# Mutating a nanobody against a Rieske protein

The target is a Rieske (2Fe-2S) protein from Gemmatimonadaceae.

Target sequence: MHRATRRADGTAKYPIPAVDGATIDADNEVILVRTGGKVMAFALSCPHQRAMLKIKGGDTAFLCPKHKSEYRIDGEYIRGRATRSMDRRAITKDGRELVVDVDSVIQSDEDAAGWAAASVSV

Starting nanobody, numbered sequentially along the chain: QVQLVESGGGLVQPGGSLRLSCAASGSTFRFFDVGWYRQAPGEQRESVASMDSDGDTDYADSVKGRFTISRDNAKNTVALQMNSLKPEDTAVYYCHAIELGIDSFDDYWGQGTQVTVSS

The two are predicted to dock like this:
Amino acid sequence: MHRATRRADGTAKYPIPAVDGATIDADNEVILVRTGGKVMAFALSCPHQRAMLKIKGGDTAFLCPKHKSEYRIDGEYIRGRATRSMDRRAITKDGRELVVDVDSVIQSDEDAAGWAAASVSV
Amino acid sequence: QVQLVESGGGLVQPGGSLRLSCAASGSTFRFFDVGWYRQAPGEQRESVASMDSDGDTDYADSVKGRFTISRDNAKNTVALQMNSLKPEDTAVYYCHAIELGIDSFDDYWGQGTQVTVSS
């Protein structure tokens, strides 16, 4: 019955994940993923029709349950009705913590370079 | 462990019909989202038809009105009725089942069955 720690400035702070995988913060609609020495933050909703994304067991892929769009663990589109990869949220490193702008949306088809850069090396 | 086996593929003339079937073992289809995908040589696998556990269906635009997905919980099977077949429907067809959790999913694929529509 404890909740999201959304800050007044529209950011949320997370510890750096100790191992690869995904963490879902449903209250802030953030998926935080550590893979390949990087951490990325994604919107929890599918780019197509905003259904809430599901994660495959073992943290290896994402699925939109509405129209079955599929995405890699790094958010890259595989197949389905969506026309772009999972939307990323702006993320920075502040000391030993990650800071995510929970209202930000970076779309891979509008800002491919910004989308690719929206990660933190860990 | 869940296993899916497709059957019913084959060679058919344009305008013909085929009925694909998918049998599950190791679990029941009743609570799964199910569907059919297809993959033509050199193309990505694409969704053709799906049905969620509540029975709501969705179809690719290219097959609407021609294909019908159905589920038989008593036989633990999923079928795809394919009518008015076109050469463009030639592909390997795969049965797909999704077990949805609250935040998670697992999925299962069959080995595929070839459908060939000769021009």

All structures and outcomes here are computed predictions, not experimental measurements.

## 1. S104T

The binder bearing S104T is predicted to stick to the target about as well as the starting design. Ser104, in the binder's CDR3 loop, rests against target Ile55, whereas the bulkier threonine only grazes Ile55 and Lys54. Binder Tyr37 also loses contact with target Arg79. The starting sequence remains the working design.

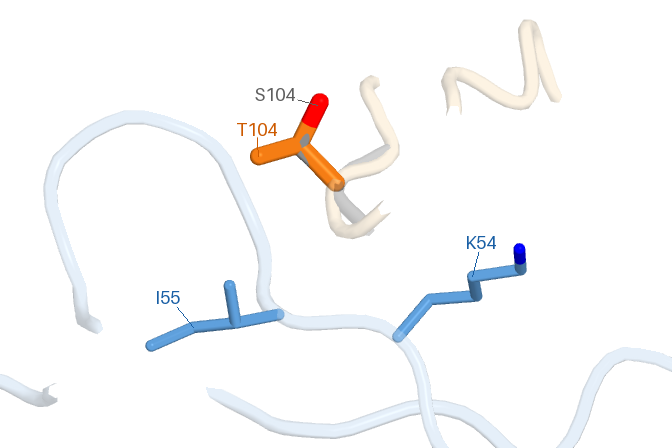
S104T beside target Lys54 and Ile55, with the old side chain in gray, the new one in orange and target residues in blue. Only one of the repeated predictions is pictured each time, with dashes for its possible hydrogen bonds; the discussion ignores those that don't recur across predictions.

## 2. D106N

D106N brings essentially no change in predicted engagement of the target. This CDR3 position just brushes target Gly57 with either side chain, so its charge probably matters little. A backbone hydrogen bond from binder Arg45 to target Arg79 disappears at no apparent cost. Asp106 stays.

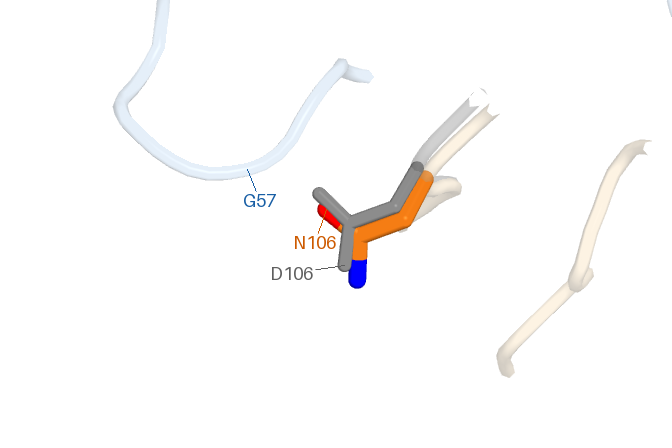
D106N near target Gly57.

## 3. D33E/L100N

In short, the prediction for D33E/L100N is far worse. In the working design, CDR1 Asp33 forms a salt bridge with target Lys68, and CDR3 Leu100 lies against target Pro65. The variant lengthens the acid and makes the leucine's position polar, and it has no reliable binding pose. Either mutation could be responsible, and neither is kept.

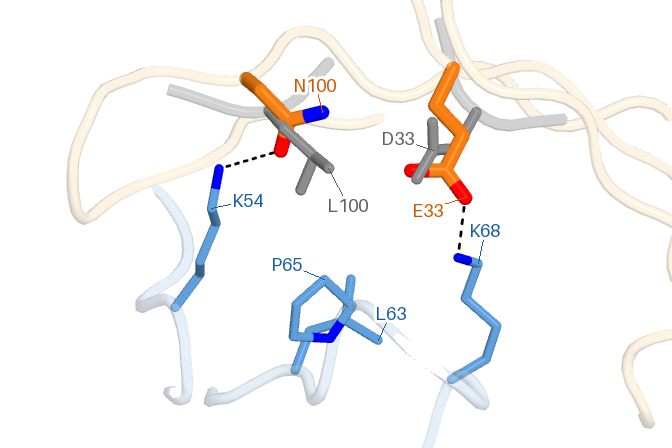
D33E/L100N with target Lys54, Leu63, Pro65 and Lys68.

## 4. L100S/G101Q

Predicted binding after L100S/G101Q is greatly reduced. Serine offers little to replace Leu100's nonpolar contact with target Pro65. Glutamine may restrict the CDR3 backbone where Gly101 hydrogen-bonds to target Lys54. The variant cannot be placed on the target with confidence, and the two effects cannot be separated. Both original residues stay.

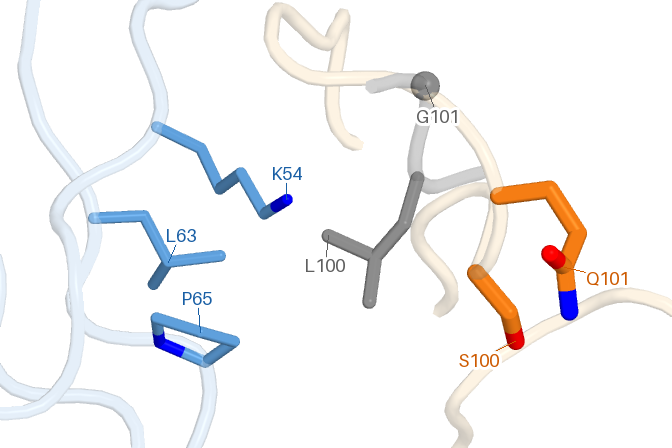
L100S/G101Q laid onto the working design's pose, with target Lys54, Leu63 and Pro65.

## 5. F105L

The F105L form of the binder is predicted to grip the target more tightly. In CDR3, leucine keeps phenylalanine's contacts with target Lys54, Lys56 and Leu63, and its backbone hydrogen bonds with Ile55 and Gly57, but gives up packing against Ile55 and Phe62.

Elsewhere, binder Leu100 reaches target Lys54 and binder Ser47 meets target Lys68, while the Asp33 salt bridge and Tyr37's contact with target Arg79 vanish. The smaller side chain may let the binder settle more comfortably against this strand. F105L enters the working design.

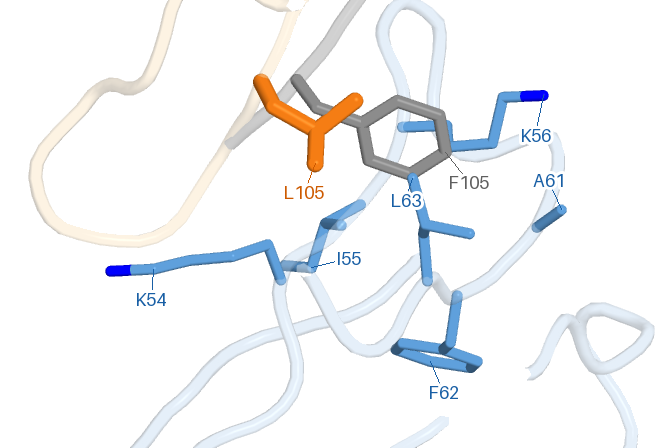
F105L among target Lys54, Ile55, Lys56, Ala61, Phe62 and Leu63.

## 6. S50I

With S50I, the binder is expected to bind less readily. Ser50 in CDR2 skims target Lys66 and Lys68, while isoleucine presses against Lys68. Binder Asp33 regains its salt bridge and Ile98 meets target Leu63, but Ser47 leaves Lys68 and Asp103 leaves target Ile24. The extra bulk seems to shift the binder unfavorably, so Ser50 stays.

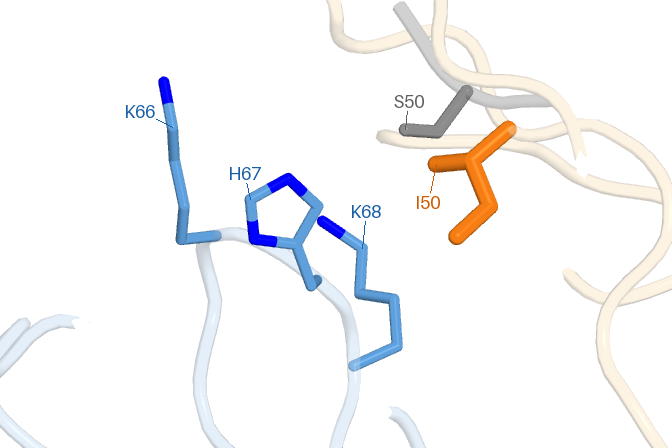
S50I facing target Lys66, His67 and Lys68.

## 7. D33V/S104T

The binder bearing D33V/S104T is predicted to stick better than the working design. Asp33, now without its salt bridge, only grazes target Pro65; valine grazes Pro65 and Lys68. Thr104 again trades serine's packing against target Ile55 for light contact with Lys54 and Ile55. Binder Ser50 gains a hydrogen bond to Lys68, and Ile98 reaches Pro65.

Removing an unpaired charge from the interface could explain the gain. However, S104T was neutral on a different background and D33V is untested alone, so the credit is uncertain. Both are carried forward.

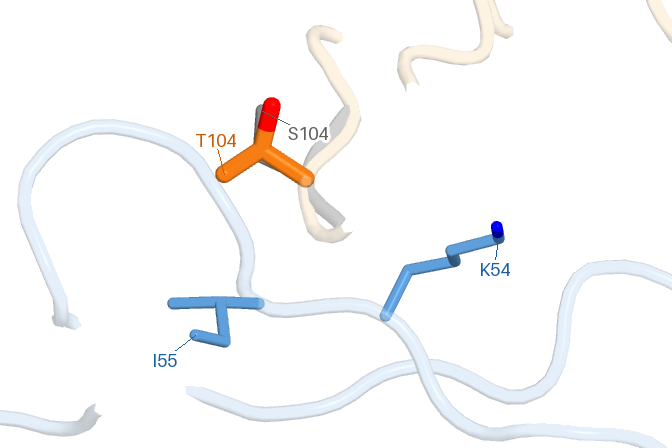
S104T beside target Lys54 and Ile55.

## 8. L100R

The outcome of L100R is a large loss in predicted engagement. Leu100 sits against target Lys54 and Pro65, and with arginine no dependable pose emerges. A positive charge is probably unwelcome among these lysines, and the earlier variants with polar residues here also fit a preference for a nonpolar side chain. Leu100 stays.

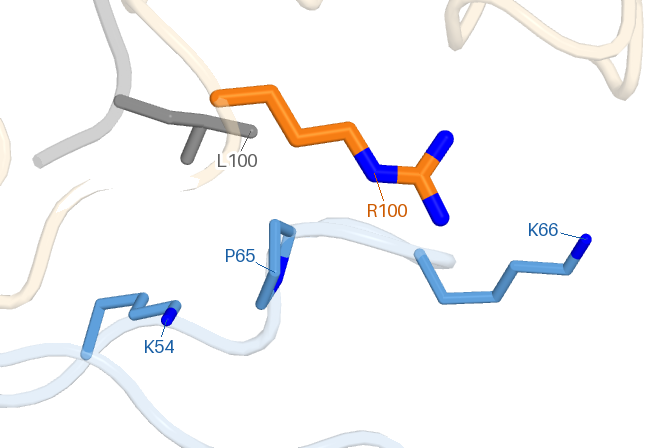
L100R near target Lys54, Pro65 and Lys66.

## 9. S50R

Summed up, S50R is predicted to be much worse. It replaces the serine that hydrogen-bonds to target Lys68 with a long, positively charged side chain, and the modelled complex becomes unreliable. Crowding and charge repulsion are both plausible causes. The working design is unchanged.

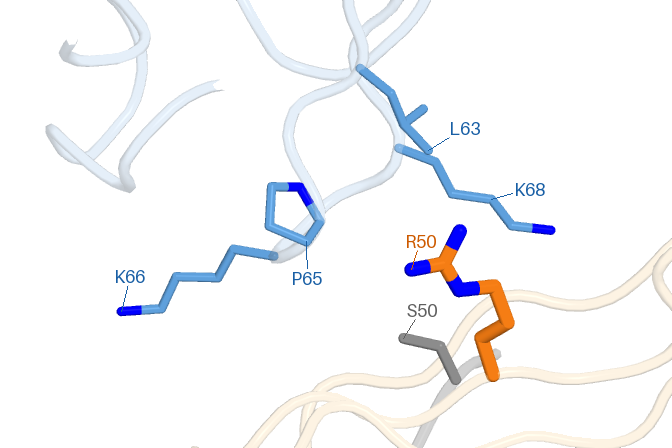
S50R with target Leu63, Pro65, Lys66 and Lys68.

## 10. S50M/Y59H

Computed binding after S50M/Y59H falls sharply. Methionine is larger than Ser50 and lacks the hydroxyl that can bond to target Lys68. Tyr59, also in CDR2, bonds to target Arg81 through its backbone, which histidine could in principle do too. With no trustworthy pose, the loss cannot be assigned to either mutation, and both are dropped.

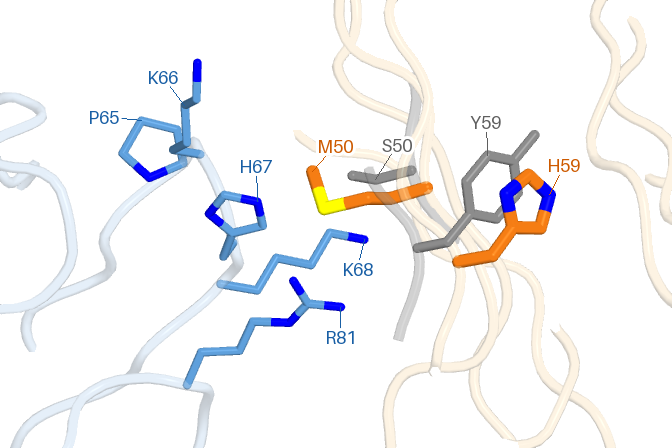
S50M/Y59H with target Pro65, Lys66, His67, Lys68 and Arg81.

## 11. D107E

The D107E form is predicted to hold the target more tightly. Asp107 in CDR3 forms a salt bridge with target Lys56. Glutamate preserves it and also lies against target Leu63. Its extra methylene apparently supplies enough reach to add packing without sacrificing the charge pair. D107E joins the working design.

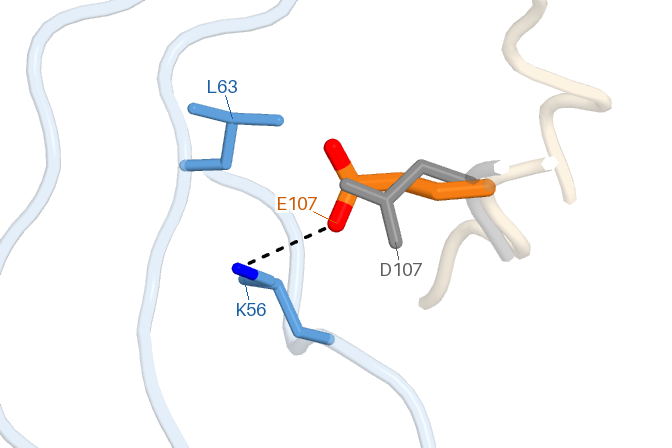
D107E beside target Lys56 and Leu63.

## 12. T104S/L105F

Given T104S/L105F, the binder is expected to bind far less readily. Position 104 skims target Lys54 and Ile55 either way. Phe105 adds packing against Ile55 but loses the backbone hydrogen bond with target Gly57.

Binder Leu100 leaves Lys54, Ser47 leaves target Lys68, and Ser50's hydrogen bond to Lys68 becomes a simple contact. Val33 packing against Lys68 and a salt bridge from binder Asp52 to target Lys66 evidently do not compensate. Thr104 and Leu105 stay.

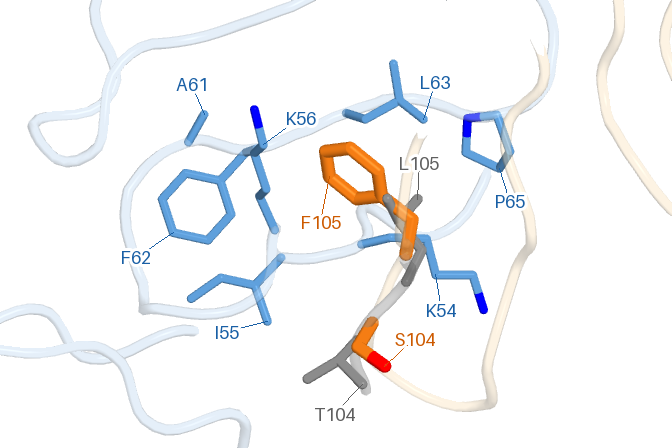
T104S/L105F with target Lys54, Ile55, Lys56, Ala61, Phe62, Leu63 and Pro65.

## 13. S50E

The binder bearing S50E is predicted to stick far worse than the working design. Glutamate turns Ser50's hydrogen bond with target Lys68 into a salt bridge, but framework residues Tyr37 and Ser47 of the binder both lose contact with that lysine. Since even a complementary charge fares poorly, size seems to be the constraint at position 50. Serine stays.

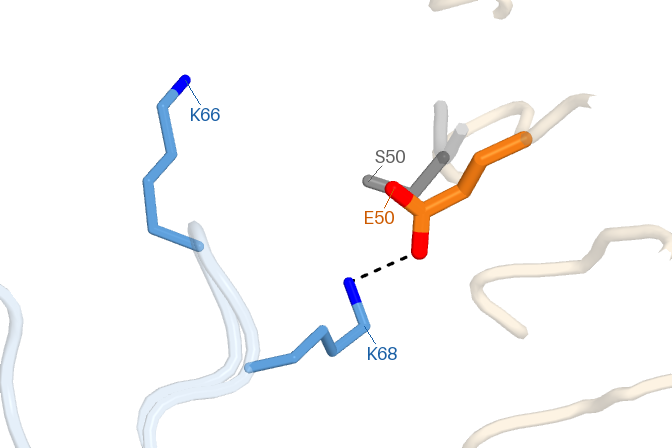
S50E facing target Lys66 and Lys68.

## 14. L105F

L105F causes a large drop in predicted engagement. The ring adds packing against target Ile55 and Phe62, both backbone hydrogen bonds survive, and binder Asp52 and Asp56 form salt bridges with target Lys66. Yet Ser47's contact and Ser50's hydrogen bond with target Lys68 disappear again, as does Leu100's contact with target Lys54.

Phenylalanine alone is therefore enough to do the harm, probably by changing how the whole binder sits. Leu105 stays.

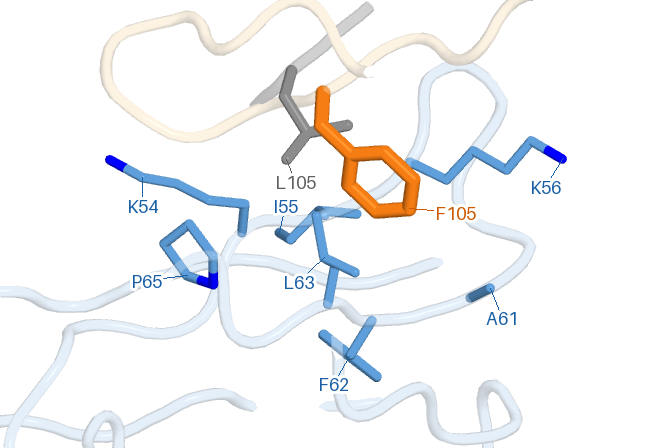
L105F among target Lys54, Ile55, Lys56, Ala61, Phe62, Leu63 and Pro65.

## 15. E107L

Put briefly, the prediction for E107L is far worse. Glu107 pairs with target Lys56 and touches Leu63. Leucine might supply the nonpolar contact but cannot form the salt bridge, and no convincing pose is found. The negative charge, shared by aspartate and glutamate, appears essential. Glu107 stays.

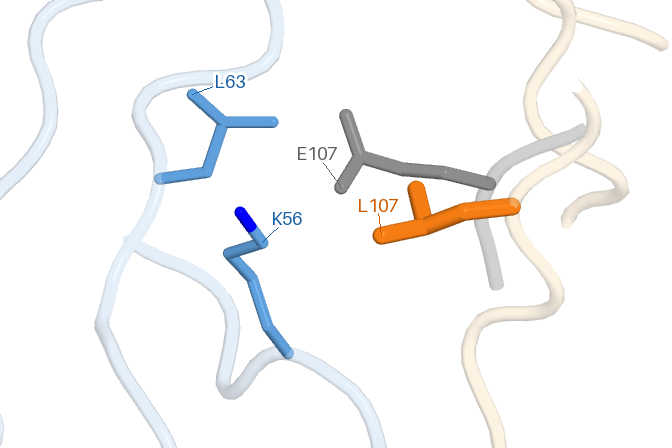
E107L laid onto the working design's pose, with target Lys56 and Leu63.

## 16. D103W

Predicted binding after D103W is much weaker. Asp103 in CDR3 touches target Ile24 and makes a backbone hydrogen bond with Ile55. Tryptophan keeps both and also reaches target Ala26 and Met52, so the contacts do not explain the loss. Removing an acid from beside a lysine-rich surface is one possible cause. Asp103 stays.

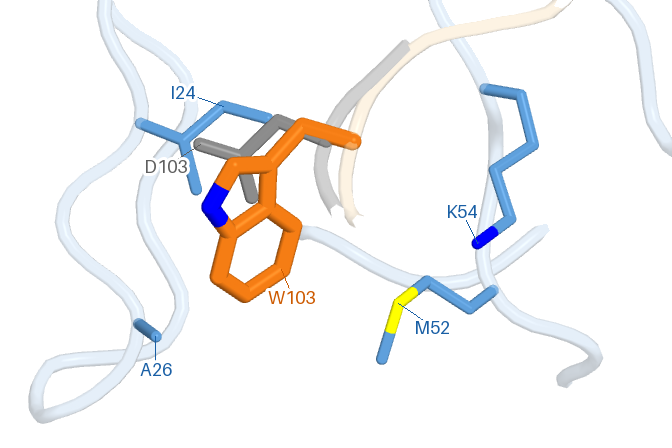
D103W with target Ile24, Ala26, Met52 and Lys54.

## 17. S50R

The S50R form, now carrying Glu107, is again predicted to grip far less tightly. Arginine replaces the serine bonded to target Lys68, and the binder's placement is once more uncertain. The improvement at position 107 does not rescue a bulky, positive residue here, and Ser50 stays.

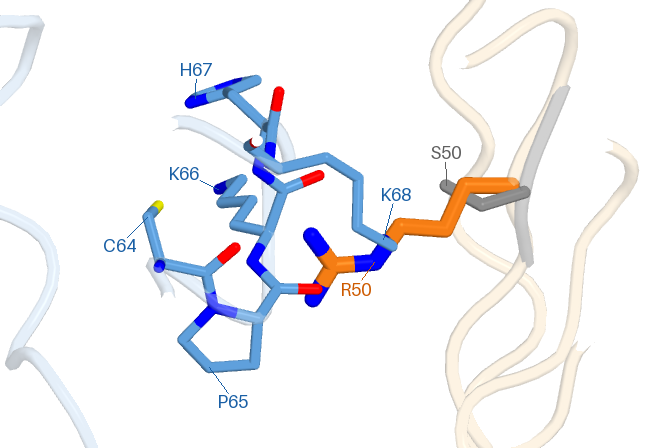
S50R laid onto the working design's pose, with target Cys64, Pro65, Lys66, His67 and Lys68.

## 18. I102E

With I102E, the binder is expected to bind about as before. This CDR3 residue hydrogen-bonds to target Lys54 through its backbone, and glutamate does the same without gaining a salt bridge. That probably explains why such different side chains perform alike. The working design keeps Ile102.

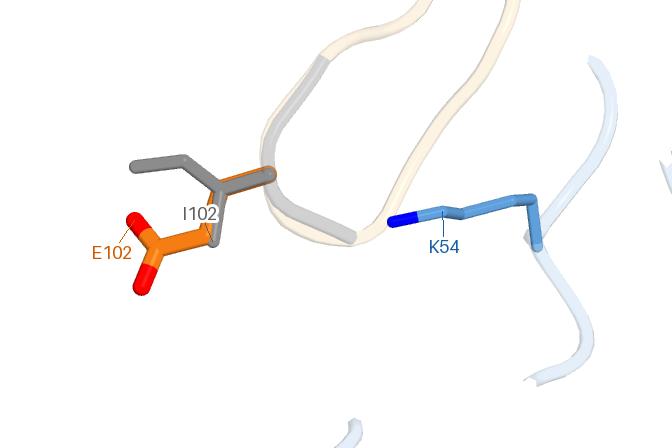
I102E beside target Lys54.

## What the target wants from a binder

The best design carries D33V/S104T/F105L/D107E. It is predicted to bind far better than the starting nanobody, with a confidently modelled interface.

Final sequence: QVQLVESGGGLVQPGGSLRLSCAASGSTFRFFVVGWYRQAPGEQRESVASMDSDGDTDYADSVKGRFTISRDNAKNTVALQMNSLKPEDTAVYYCHAIELGIDTLDEYWGQGTQVTVSS

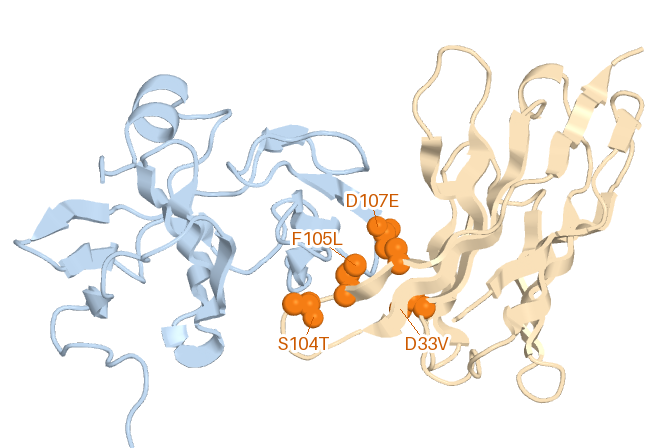
The final complex, with the target in pale blue, the binder in pale orange and side chains that differ from the start as orange spheres.

The predictions favor a CDR3 that runs along the target from Lys54 to Gly57, held by backbone hydrogen bonds from binder positions 101, 102, 103 and 105. Around this core, they prefer leucine at 100 against target Lys54 and Pro65, and leucine over phenylalanine at 105 against Lys54, Lys56 and Leu63. Position 107 calls for an acid to pair with Lys56, with glutamate also reaching Leu63.

A second anchor is target Lys68, which binder Tyr37, Ser47 and Ile98 contact while a small serine at 50 hydrogen-bonds to it. Binder Asp58 and Tyr59 hold target Arg81 through a salt bridge and a backbone hydrogen bond. Val33 and Thr104 are favored as a pair, and positions 102 and 106 tolerate the substitutions tried.

The predictions argue against larger residues at 50, arginine and probably other polar residues at 100, tryptophan at 103, and removing the charge at 107. They also discourage adding contacts or salt bridges at the expense of the existing fit around target Lys54 and Lys68.